# Editing a nanobody against a BlaI/MecI/CopY family regulator

Target, a BlaI/MecI/CopY family transcriptional regulator from Eubacteriales: MEGTKENDVAHLFKKDLAARRWQAGQFSIRCKGVVPLMKRKKAHQLTNSELILMEILWQADHPLCRPEIISAAVNERGEPLFAVSSFHLLVNELLEKGYIKVTNGTGRGRKHARSYAPTLTRNQHFALQIVQSGNFAPMDIPDIVCSLLQYAKVDDASMVLHKIEEQAEQVTAAY

Starting nanobody, numbered sequentially: EVQLVESGGGVVQPGGSLRLSCVASRITYRINLLAWYRQTPGNQRDWLATITLDGLTSYADSVKGRFTVSRDNAKNTVYLQMNSLRPEDTALYYCRDLVHNYWGQGTLVTVSS

A model of the two together, with the target as the first chain:
């Protein structure tokens, strides 16, 4: 097993009879080819190292200080994902871009080192990149969702759409 | 693939103490960043404490002063010492490797009068 658990994942997605009906056209979702409508603005673009740091913070779900971030920034062989000397530059850029905030107060002494937390979730970051593209319109959302389902090779689109409907009721009610 | 195994849960009276252990299944695996969590039924897992390979620790406010995380690298083991236990500390306790997002199976702690 080359580290893949496809039988376990396929089991989770293959139990839903709606997935078979979706493939047979009973839940007809019209998906068009993806058209890249996004223009990346320089101020909203993360470098690879900045994204690595954000991924560490998003996975932790609580604030991390510098030694914790550096300890987590390793590949499977224990090699650093970014140069330790780059940490302050990366953090300062992320603070300036508004992607992270300082938490747990700035104590005095070494035991009161700054901790950092993301200002937005990982999913909110990606949604903002889409919405903030130069020509985005809300009418693009169905095509974007269809493209996500295609690229992710989702077996049970009906389950995903049901979850979206549930969450959309909450969003619509808040407006 | 690495598995984390928690142990040391049990039943204890209020004010008592327990020590939980978290062991990686492979002796060659290095735990670079490990955190303890707890979960009550119907709720999300709550973060409690984190420890780095070098022994730097951090704590959630709810357990600061009562819980202590430590590690023994020779045994590839991380500990959670829980003192002054309260009924609200009753939960399923998990360890999590924050580098690879590995979770243990959980060990139950019950604090009852």
């Amino acid at each position: 097993m080359e580290g893949t658990k496809e039988n376990d994942v396929a089991h989770l997605f293959k139990k839903d009879l709606a997935a078979r009906r979706w493939q047979a056209g009973q839940f007809s979702i019209r998906c068009k080819g993806v058209v890249p409508l996004m223009k990346r603005k320089k101020a909203h673009q993360l470098t690879n190292s900045e994204l690595i740091l954000m991924e560490i913070l998003w996975q932790a779900d609580h604030p991390l200080c510098r030694p914790e971030i550096i300890s987590a920034a390793v590949n499977e062989r224990g090699e650093p994902l970014f140069a330790v000397s780059s940490f302050h530059l990366l953090v300062n850029e992320l603070l300036e871009k508004g992607y992270i905030k300082v938490t747990n107060g700035t104590g005095r002494g070494r035991k009161h080192a700054r901790s950092y937390a993301p200002t937005l979730t990982r999913n909110q970051h990606f949604a903002l990149q889409i919405v903030q593209s130069g020509n985005f319109a809300p009418m693009d959302i169905p095509d974007i969702v269809c493209s996500l389902l295609q690229y992710a090779k989702v077996d049970d689109a009906s389950m995903v759409l049901h979850k979206i409907e549930e969450q959309a009721e909450q969003v619509t009610a808040a407006y | 693939e690495v598995q984390l195994v928690e142990s040391g849960g049990g039943v204890v009276q209020p004010g008592g103490s327990l020590r939980l252990s978290c062991v990686a299944s492979r002796i060659t695996y290095r735990i670079n960043l490990l955190a303890w969590y707890r979960q009550t039924p119907g709720n999300q897992r709550d973060w409690l404490a984190t420890i780095t390979l070098d022994g730097l620790t951090s704590y959630a406010d709810s357990v600061k002063g009562r819980f202590t995380v430590s590690r023994d690298n020779a045994k590839n083991t991380v500990y959670l010492q829980m003192n002054s236990l309260r009924p609200e500390d009753t939960a399923l306790y998990y360890c999590r490797d924050l580098v690879h997002n590995y979770w243990g199976q959980g060990t139950l702690v019950t604090v009852s009068s």

All structures and binding effects here are computed predictions, not measurements.

## Round 1: threonine 52 to lysine, arginine 96 to phenylalanine

Problem: The binder's Thr52 (CDR2) rests against target Glu68 and Ser71. Its Arg96 (CDR3) hydrogen-bonds to target Gln59's backbone and forms a salt bridge with Asp61. Is any binding benefit predicted?

Solution: None; the pair is a large predicted liability, with no reliable pose. Phenylalanine cannot replace arginine's polar bonds, which may contribute. The parent sequence, meaning the best design so far, stays.

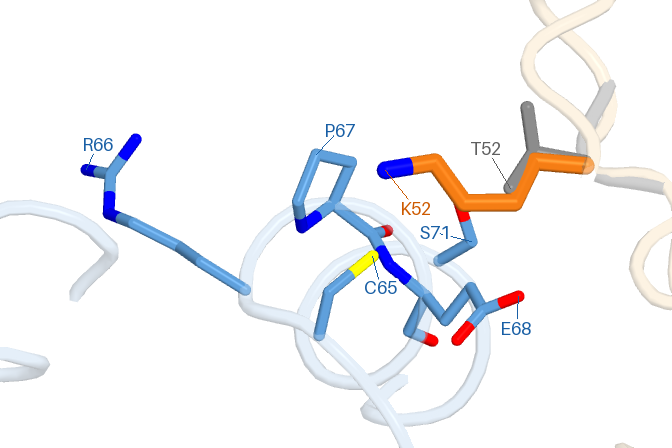
Threonine 52 to lysine on the parent's pose near target Glu68 and Ser71, with the old side chain gray, the new orange and the target blue. Here and below, any dashes link polar atoms that lie close in one sampled model; the text goes by what most predictions agree on, which may be fewer bonds.

## Round 2: threonine 52 to isoleucine, arginine 96 to leucine

Problem: How would replacing the same polar residues with aliphatic ones change engagement?

Solution: Predicted engagement weakens, and placement is uncertain. Hydrocarbon may suit these acidic surroundings poorly.

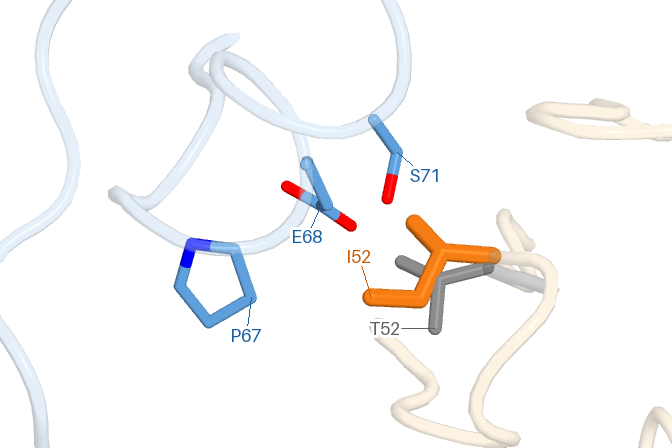
Threonine 52 to isoleucine on the parent's pose, near target Glu68 and Ser71.

## Round 3: valine 99 to histidine, histidine 100 to asparagine

Problem: In CDR3, Val99 contacts target Ala72 and Val74, while His100 grazes Glu76. Do these edits make the binder stickier?

Solution: No, it is predicted to be less sticky and lacks a dependable pose. Histidine may fit the small nonpolar patch badly.

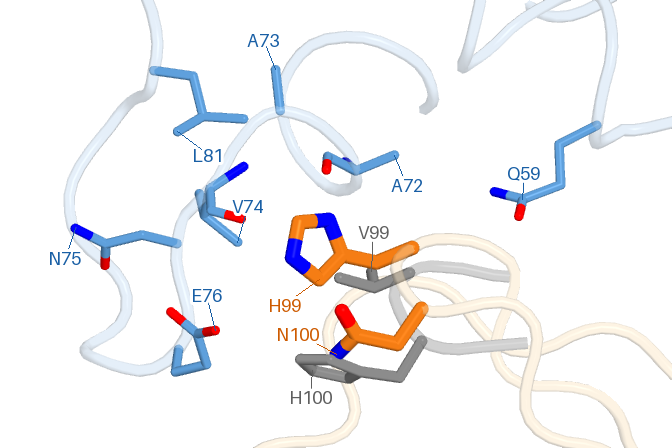
Valine 99 to histidine and histidine 100 to asparagine, near target Ala72, Val74 and Glu76.

## Round 4: leucine 33 to glutamate, threonine 52 to arginine

Problem: Leu33 (CDR1) and Thr52 both lie against target Glu68. Is this variant a weaker or stronger partner?

Solution: Far weaker, the prediction suggests, with no settled pose. Glu33 could repel target Glu68, and arginine may crowd position 52.

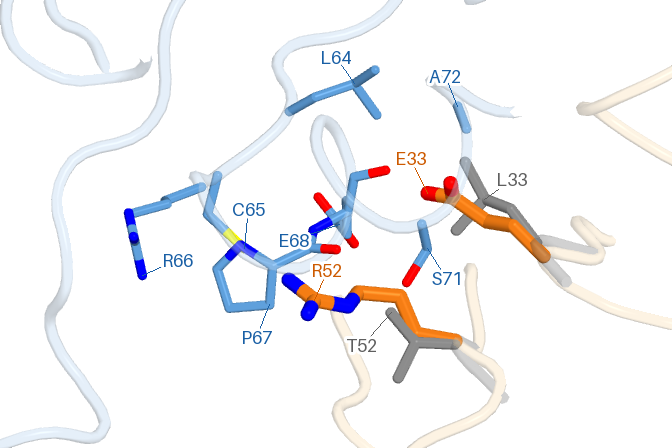
Leucine 33 to glutamate and threonine 52 to arginine on the parent's pose, near target Glu68.

## Round 5: leucine 33 to methionine, leucine 98 to phenylalanine

Problem: Leu33 contacts target Glu68, and the backbone of Leu98 (CDR3) hydrogen-bonds to target Gln59. In which direction do these edits push binding?

Solution: Predicted binding stays about level, so the parent sequence remains. In a shifted pose, Met33 touches target Glu68 and Ser71 and Phe98 meets Ala60, while Val99 leaves target Ala72. Gains and losses may cancel.

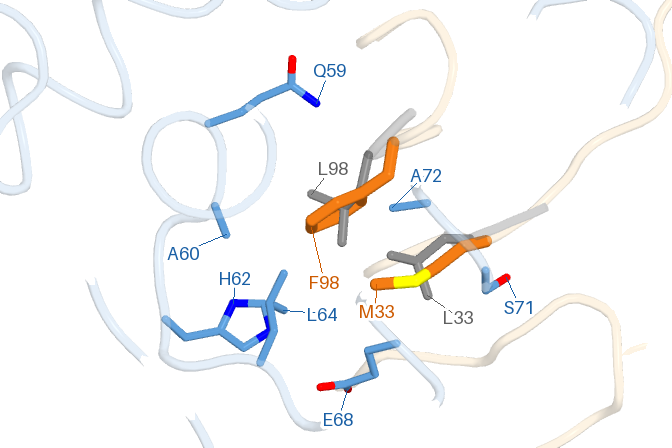
Leucine 33 to methionine and leucine 98 to phenylalanine near target Glu68 and Ala60, with the old binder on the new pose.

## Round 6: serine 58 to lysine, arginine 96 to asparagine

Problem: Ser58 (CDR2) hydrogen-bonds to target Glu68, and Arg96 bonds to Gln59 and Asp61. Is there any predicted benefit?

Solution: None; this is a predicted liability without a trustworthy pose. Asparagine lacks arginine's reach and charge, and lysine may be too long for serine's bond.

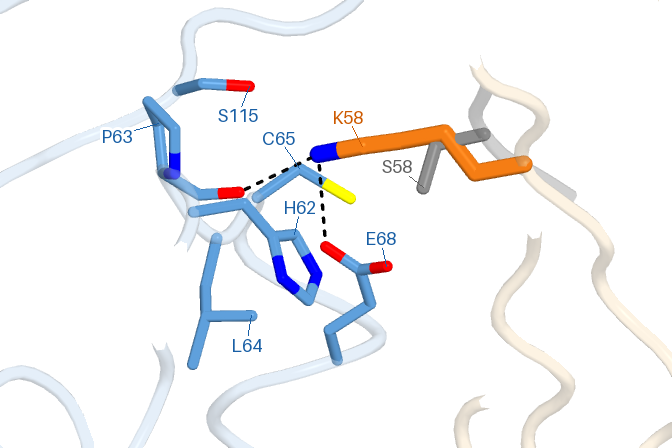
Serine 58 to lysine, near target Cys65 and Glu68.

## Round 7: leucine 33 to glycine, leucine 56 to glutamate

Problem: Leu33 leans on target Glu68, and Leu56 (CDR2) on Pro67. How would engagement change?

Solution: Modelled engagement weakens sharply, leaving the pose unresolved. Both edits remove hydrophobic surface, a plausible cause.

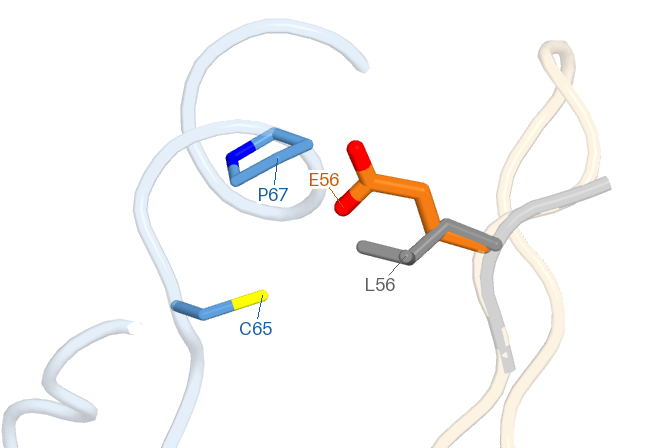
Leucine 56 to glutamate on the parent's pose, near target Cys65 and Pro67.

## Round 8: asparagine 32 to proline, histidine 100 to phenylalanine

Problem: Asn32 (CDR1) contacts target Val74, and His100 only brushes Glu76. Is the edited binder stickier?

Solution: Yes, it is predicted to be stickier and becomes the parent sequence. Pro32 retains target Val74, and the backbones of Pro32 and Leu53 gain hydrogen bonds to target Ser71. Phe100 lies against target His11, Asn75 and Glu76. Loop stiffening and aromatic packing could both help.

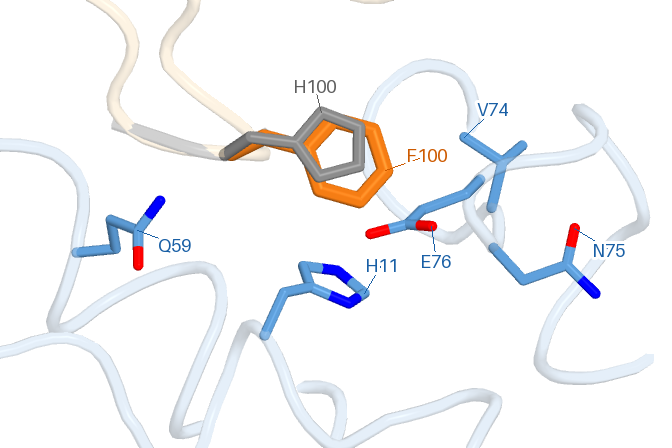
Histidine 100 to phenylalanine near target His11, Asn75 and Glu76, with the old binder on the new pose.

## Round 9: serine 58 to tyrosine, phenylalanine 100 to asparagine

Problem: Ser58 bonds to target Glu68, and Phe100 covers His11, Asn75 and Glu76. Is this a weaker or stronger partner?

Solution: Weaker, by prediction. The pose moves, Tyr58 touches target Cys65 and Glu68 without the hydrogen bond, and Asn100 merely grazes Gln59. Either loss could be responsible.

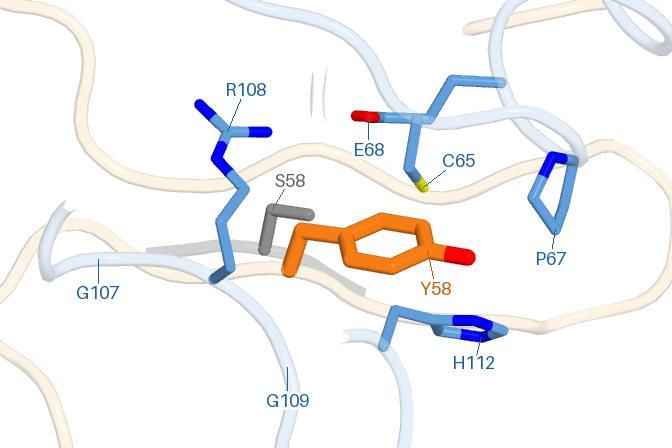
Serine 58 to tyrosine, near target Cys65 and Glu68.

## Round 10: leucine 98 to serine, phenylalanine 100 to aspartate

Problem: Leu98 adjoins target Gln59, and Phe100 sits on His11, Asn75 and Glu76. Which way does binding move?

Solution: Steeply downward in the prediction, with no credible pose. Both side chains shrink, and aspartate may repel target Glu76.

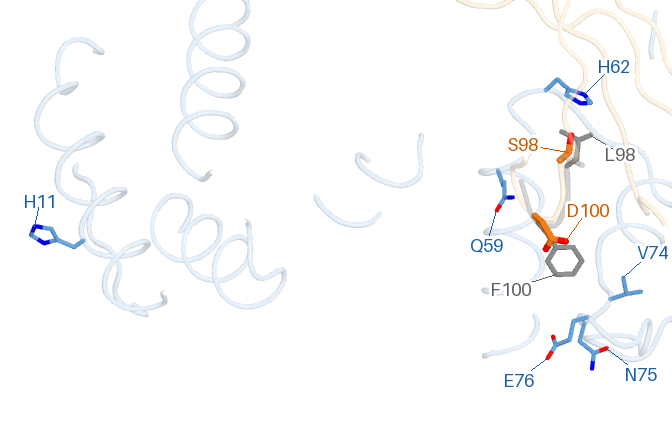
Leucine 98 to serine and phenylalanine 100 to aspartate, near target Gln59 and Glu76.

## Round 11: tyrosine 29 to arginine, leucine 56 to tyrosine

Problem: Tyr29 (CDR1) has no stable contact, and Leu56 touches target Pro67. Is there any binding benefit?

Solution: Yes, a predicted benefit, and both edits enter the parent sequence. Arg29 reaches target Glu76, while Tyr56 spans Cys65 and Pro67. Complementary charge and a ring against proline are both plausible reasons.

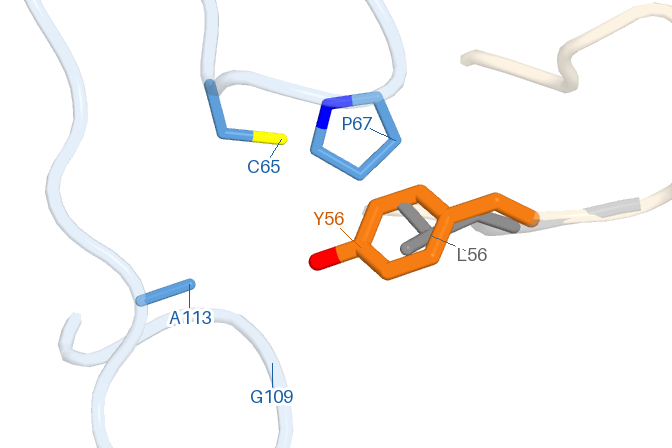
Leucine 56 to tyrosine, near target Cys65 and Pro67.

## Round 12: proline 32 to leucine, threonine 50 to histidine

Problem: Pro32 engages target Ser71 and Val74, and Thr50 (CDR2) contacts Glu68. How would engagement change?

Solution: Predicted engagement weakens greatly, and no clear pose emerges. The loop may loosen, or histidine may crowd the interface.

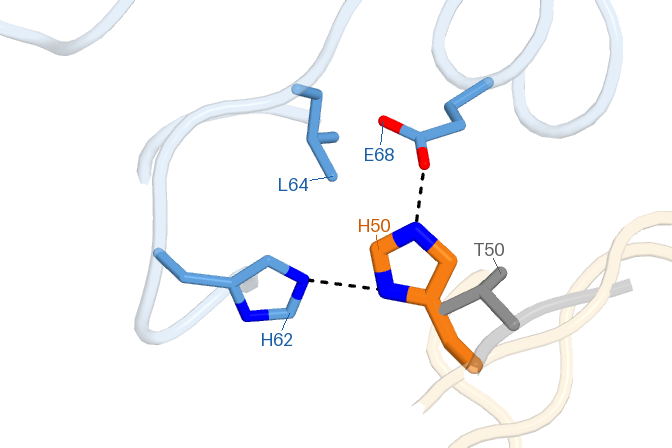
Threonine 50 to histidine, near target His62 and Glu68.

## Round 13: phenylalanine 100 to asparagine, tyrosine 102 to proline

Problem: Phe100 covers target His11, Asn75 and Glu76, while Tyr102 (CDR3) skims Lys14. Does the binder become stickier?

Solution: No, less sticky in the model. The binder shifts, Asn100 only brushes target Gln59, and Pro102 makes no lasting contact. Leu33 gains target Ala72 and Tyr56 gains Glu68, but Leu98 loses His62. As in round 9, losing the ring at 100 probably hurts.

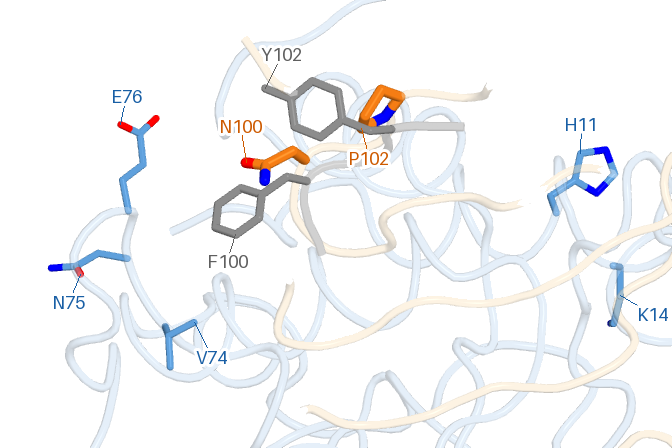
Phenylalanine 100 to asparagine and tyrosine 102 to proline, near target Lys14 and Glu76.

## Round 14: arginine 30 to proline, valine 99 to proline

Problem: Arg30 (CDR1) has no persistent contact. Val99 touches target Ala72 and bonds through its backbone to Gln59. Is this partner weaker or stronger?

Solution: Stronger, the model indicates, making it the parent sequence. Pro30 stays clear of the target, and Pro99 keeps only Ala72. As the pose shifts, Thr28 bonds to target Glu76's backbone and Arg29 reaches Arg77 and Gly78. Thr50 loses target Glu68, and Leu98 loses His62 and its Gln59 bond. The prolines may favor useful loop shapes, but contacts alone leave the gain unexplained.

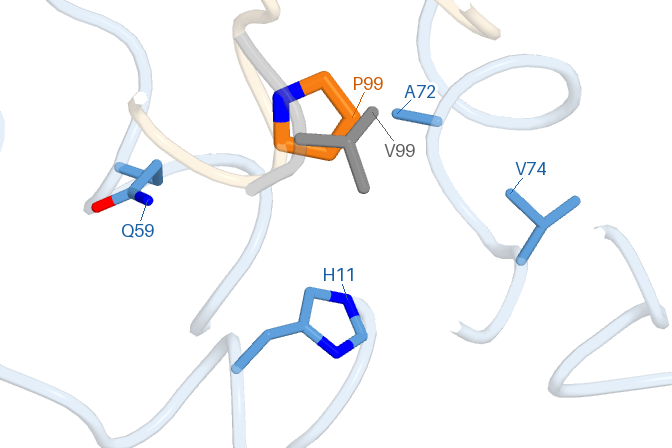
Valine 99 to proline, near target Gln59 and Ala72.

## Round 15: tyrosine 56 to glutamate, leucine 98 to tryptophan

Problem: Tyr56 spans target Cys65 and Pro67, and Leu98 contacts Gln59 and Ala60. In which direction does binding go?

Solution: Downward, as modelled. Glu56 trades target Cys65 for a salt bridge with Arg110, and Trp98 additionally reaches Ile56, Leu64 and Ala72. However, the binder's Thr28, Pro32 and Trp47 lose hydrogen bonds to target Glu76, Ser71 and His62, respectively, which may outweigh the added contacts.

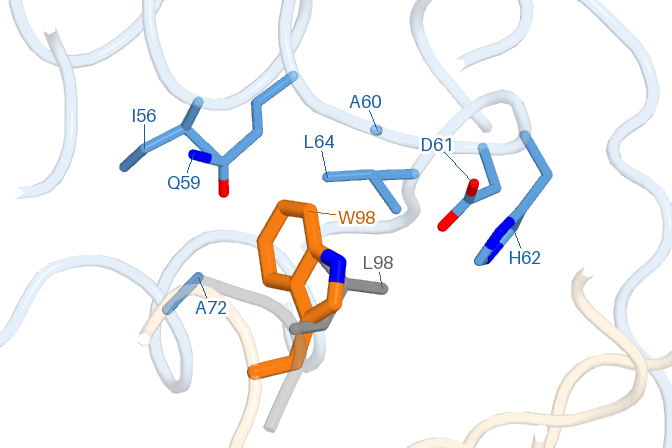
Leucine 98 to tryptophan, near target Ile56, Gln59 and Leu64.

## Round 16: leucine 53 to arginine, serine 58 to proline

Problem: The backbone of Leu53 (CDR2) bonds to target Ser71, and Ser58 bonds to Glu68. Is any benefit expected?

Solution: None; the pair is a large predicted liability with an uncertain pose. Proline removes the hydroxyl and may distort the strand.

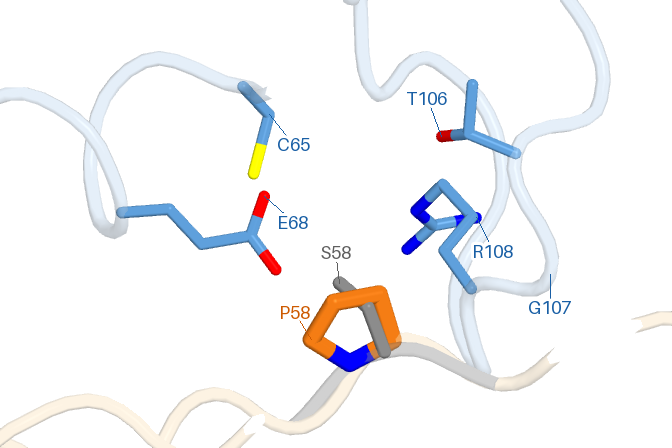
Serine 58 to proline on the parent's pose, near target Glu68.

## Round 17: leucine 53 to tyrosine, asparagine 101 to valine

Problem: Leu53 bonds to target Ser71, and Asn101 (CDR3) rests on Gln59. How would engagement change?

Solution: Predicted engagement weakens sharply. Tyr53 and Val101 hardly reach those partners. Thr50 regains target Glu68, but Leu98 loses Gln59 and Phe100 loses Val74, suggesting that the fit loosens in both loops.

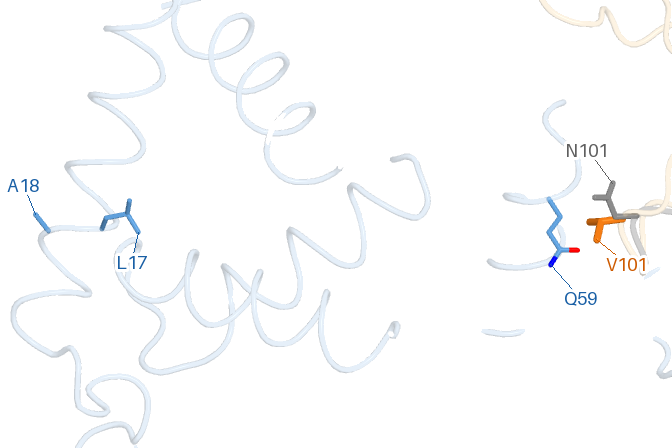
Asparagine 101 to valine, near target Leu17 and Gln59.

## The resulting design

The best design carries the edits from rounds 8, 11 and 14. It has a confidently modelled interface and far better predicted binding than the start.

Final sequence: EVQLVESGGGVVQPGGSLRLSCVASRITRPIPLLAWYRQTPGNQRDWLATITLDGYTSYADSVKGRFTVSRDNAKNTVYLQMNSLRPEDTALYYCRDLPFNYWGQGTLVTVSS

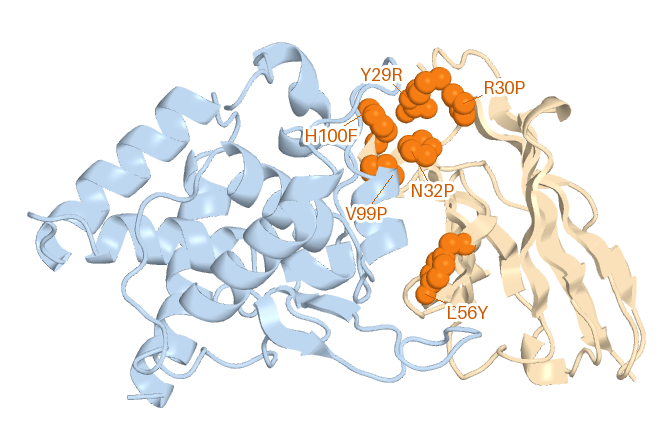
The final complex, with the target pale blue, the binder pale orange and changed side chains as orange spheres.

## What this target wants

Along target Gln59 to His62, the predictions favor keeping the binder's hydrogen-bonding Tyr37, Trp47, Thr50 and Arg96, with Leu98 and Asn101 packed alongside. Around target Cys65 to Ala72, they favor compact Thr52, the Ser58 hydroxyl, hydrophobic Leu33, aromatic Tyr56 and backbone bonds from Pro32 and Leu53 to Ser71. Near target Val74 to Gly78, they favor aromatic Phe100 and positive Arg29, which ends up in a salt bridge with Glu76, a residue also bonded by Thr28 and Tyr102. Prolines at binder positions 30 and 99 accompany the best fit.

The predictions disfavor acidic residues at binder positions 33, 56 and 100, larger side chains at 52, and replacing Leu53, Ser58 or Arg96. Every edit was tested with a partner, so these individual preferences remain inferences.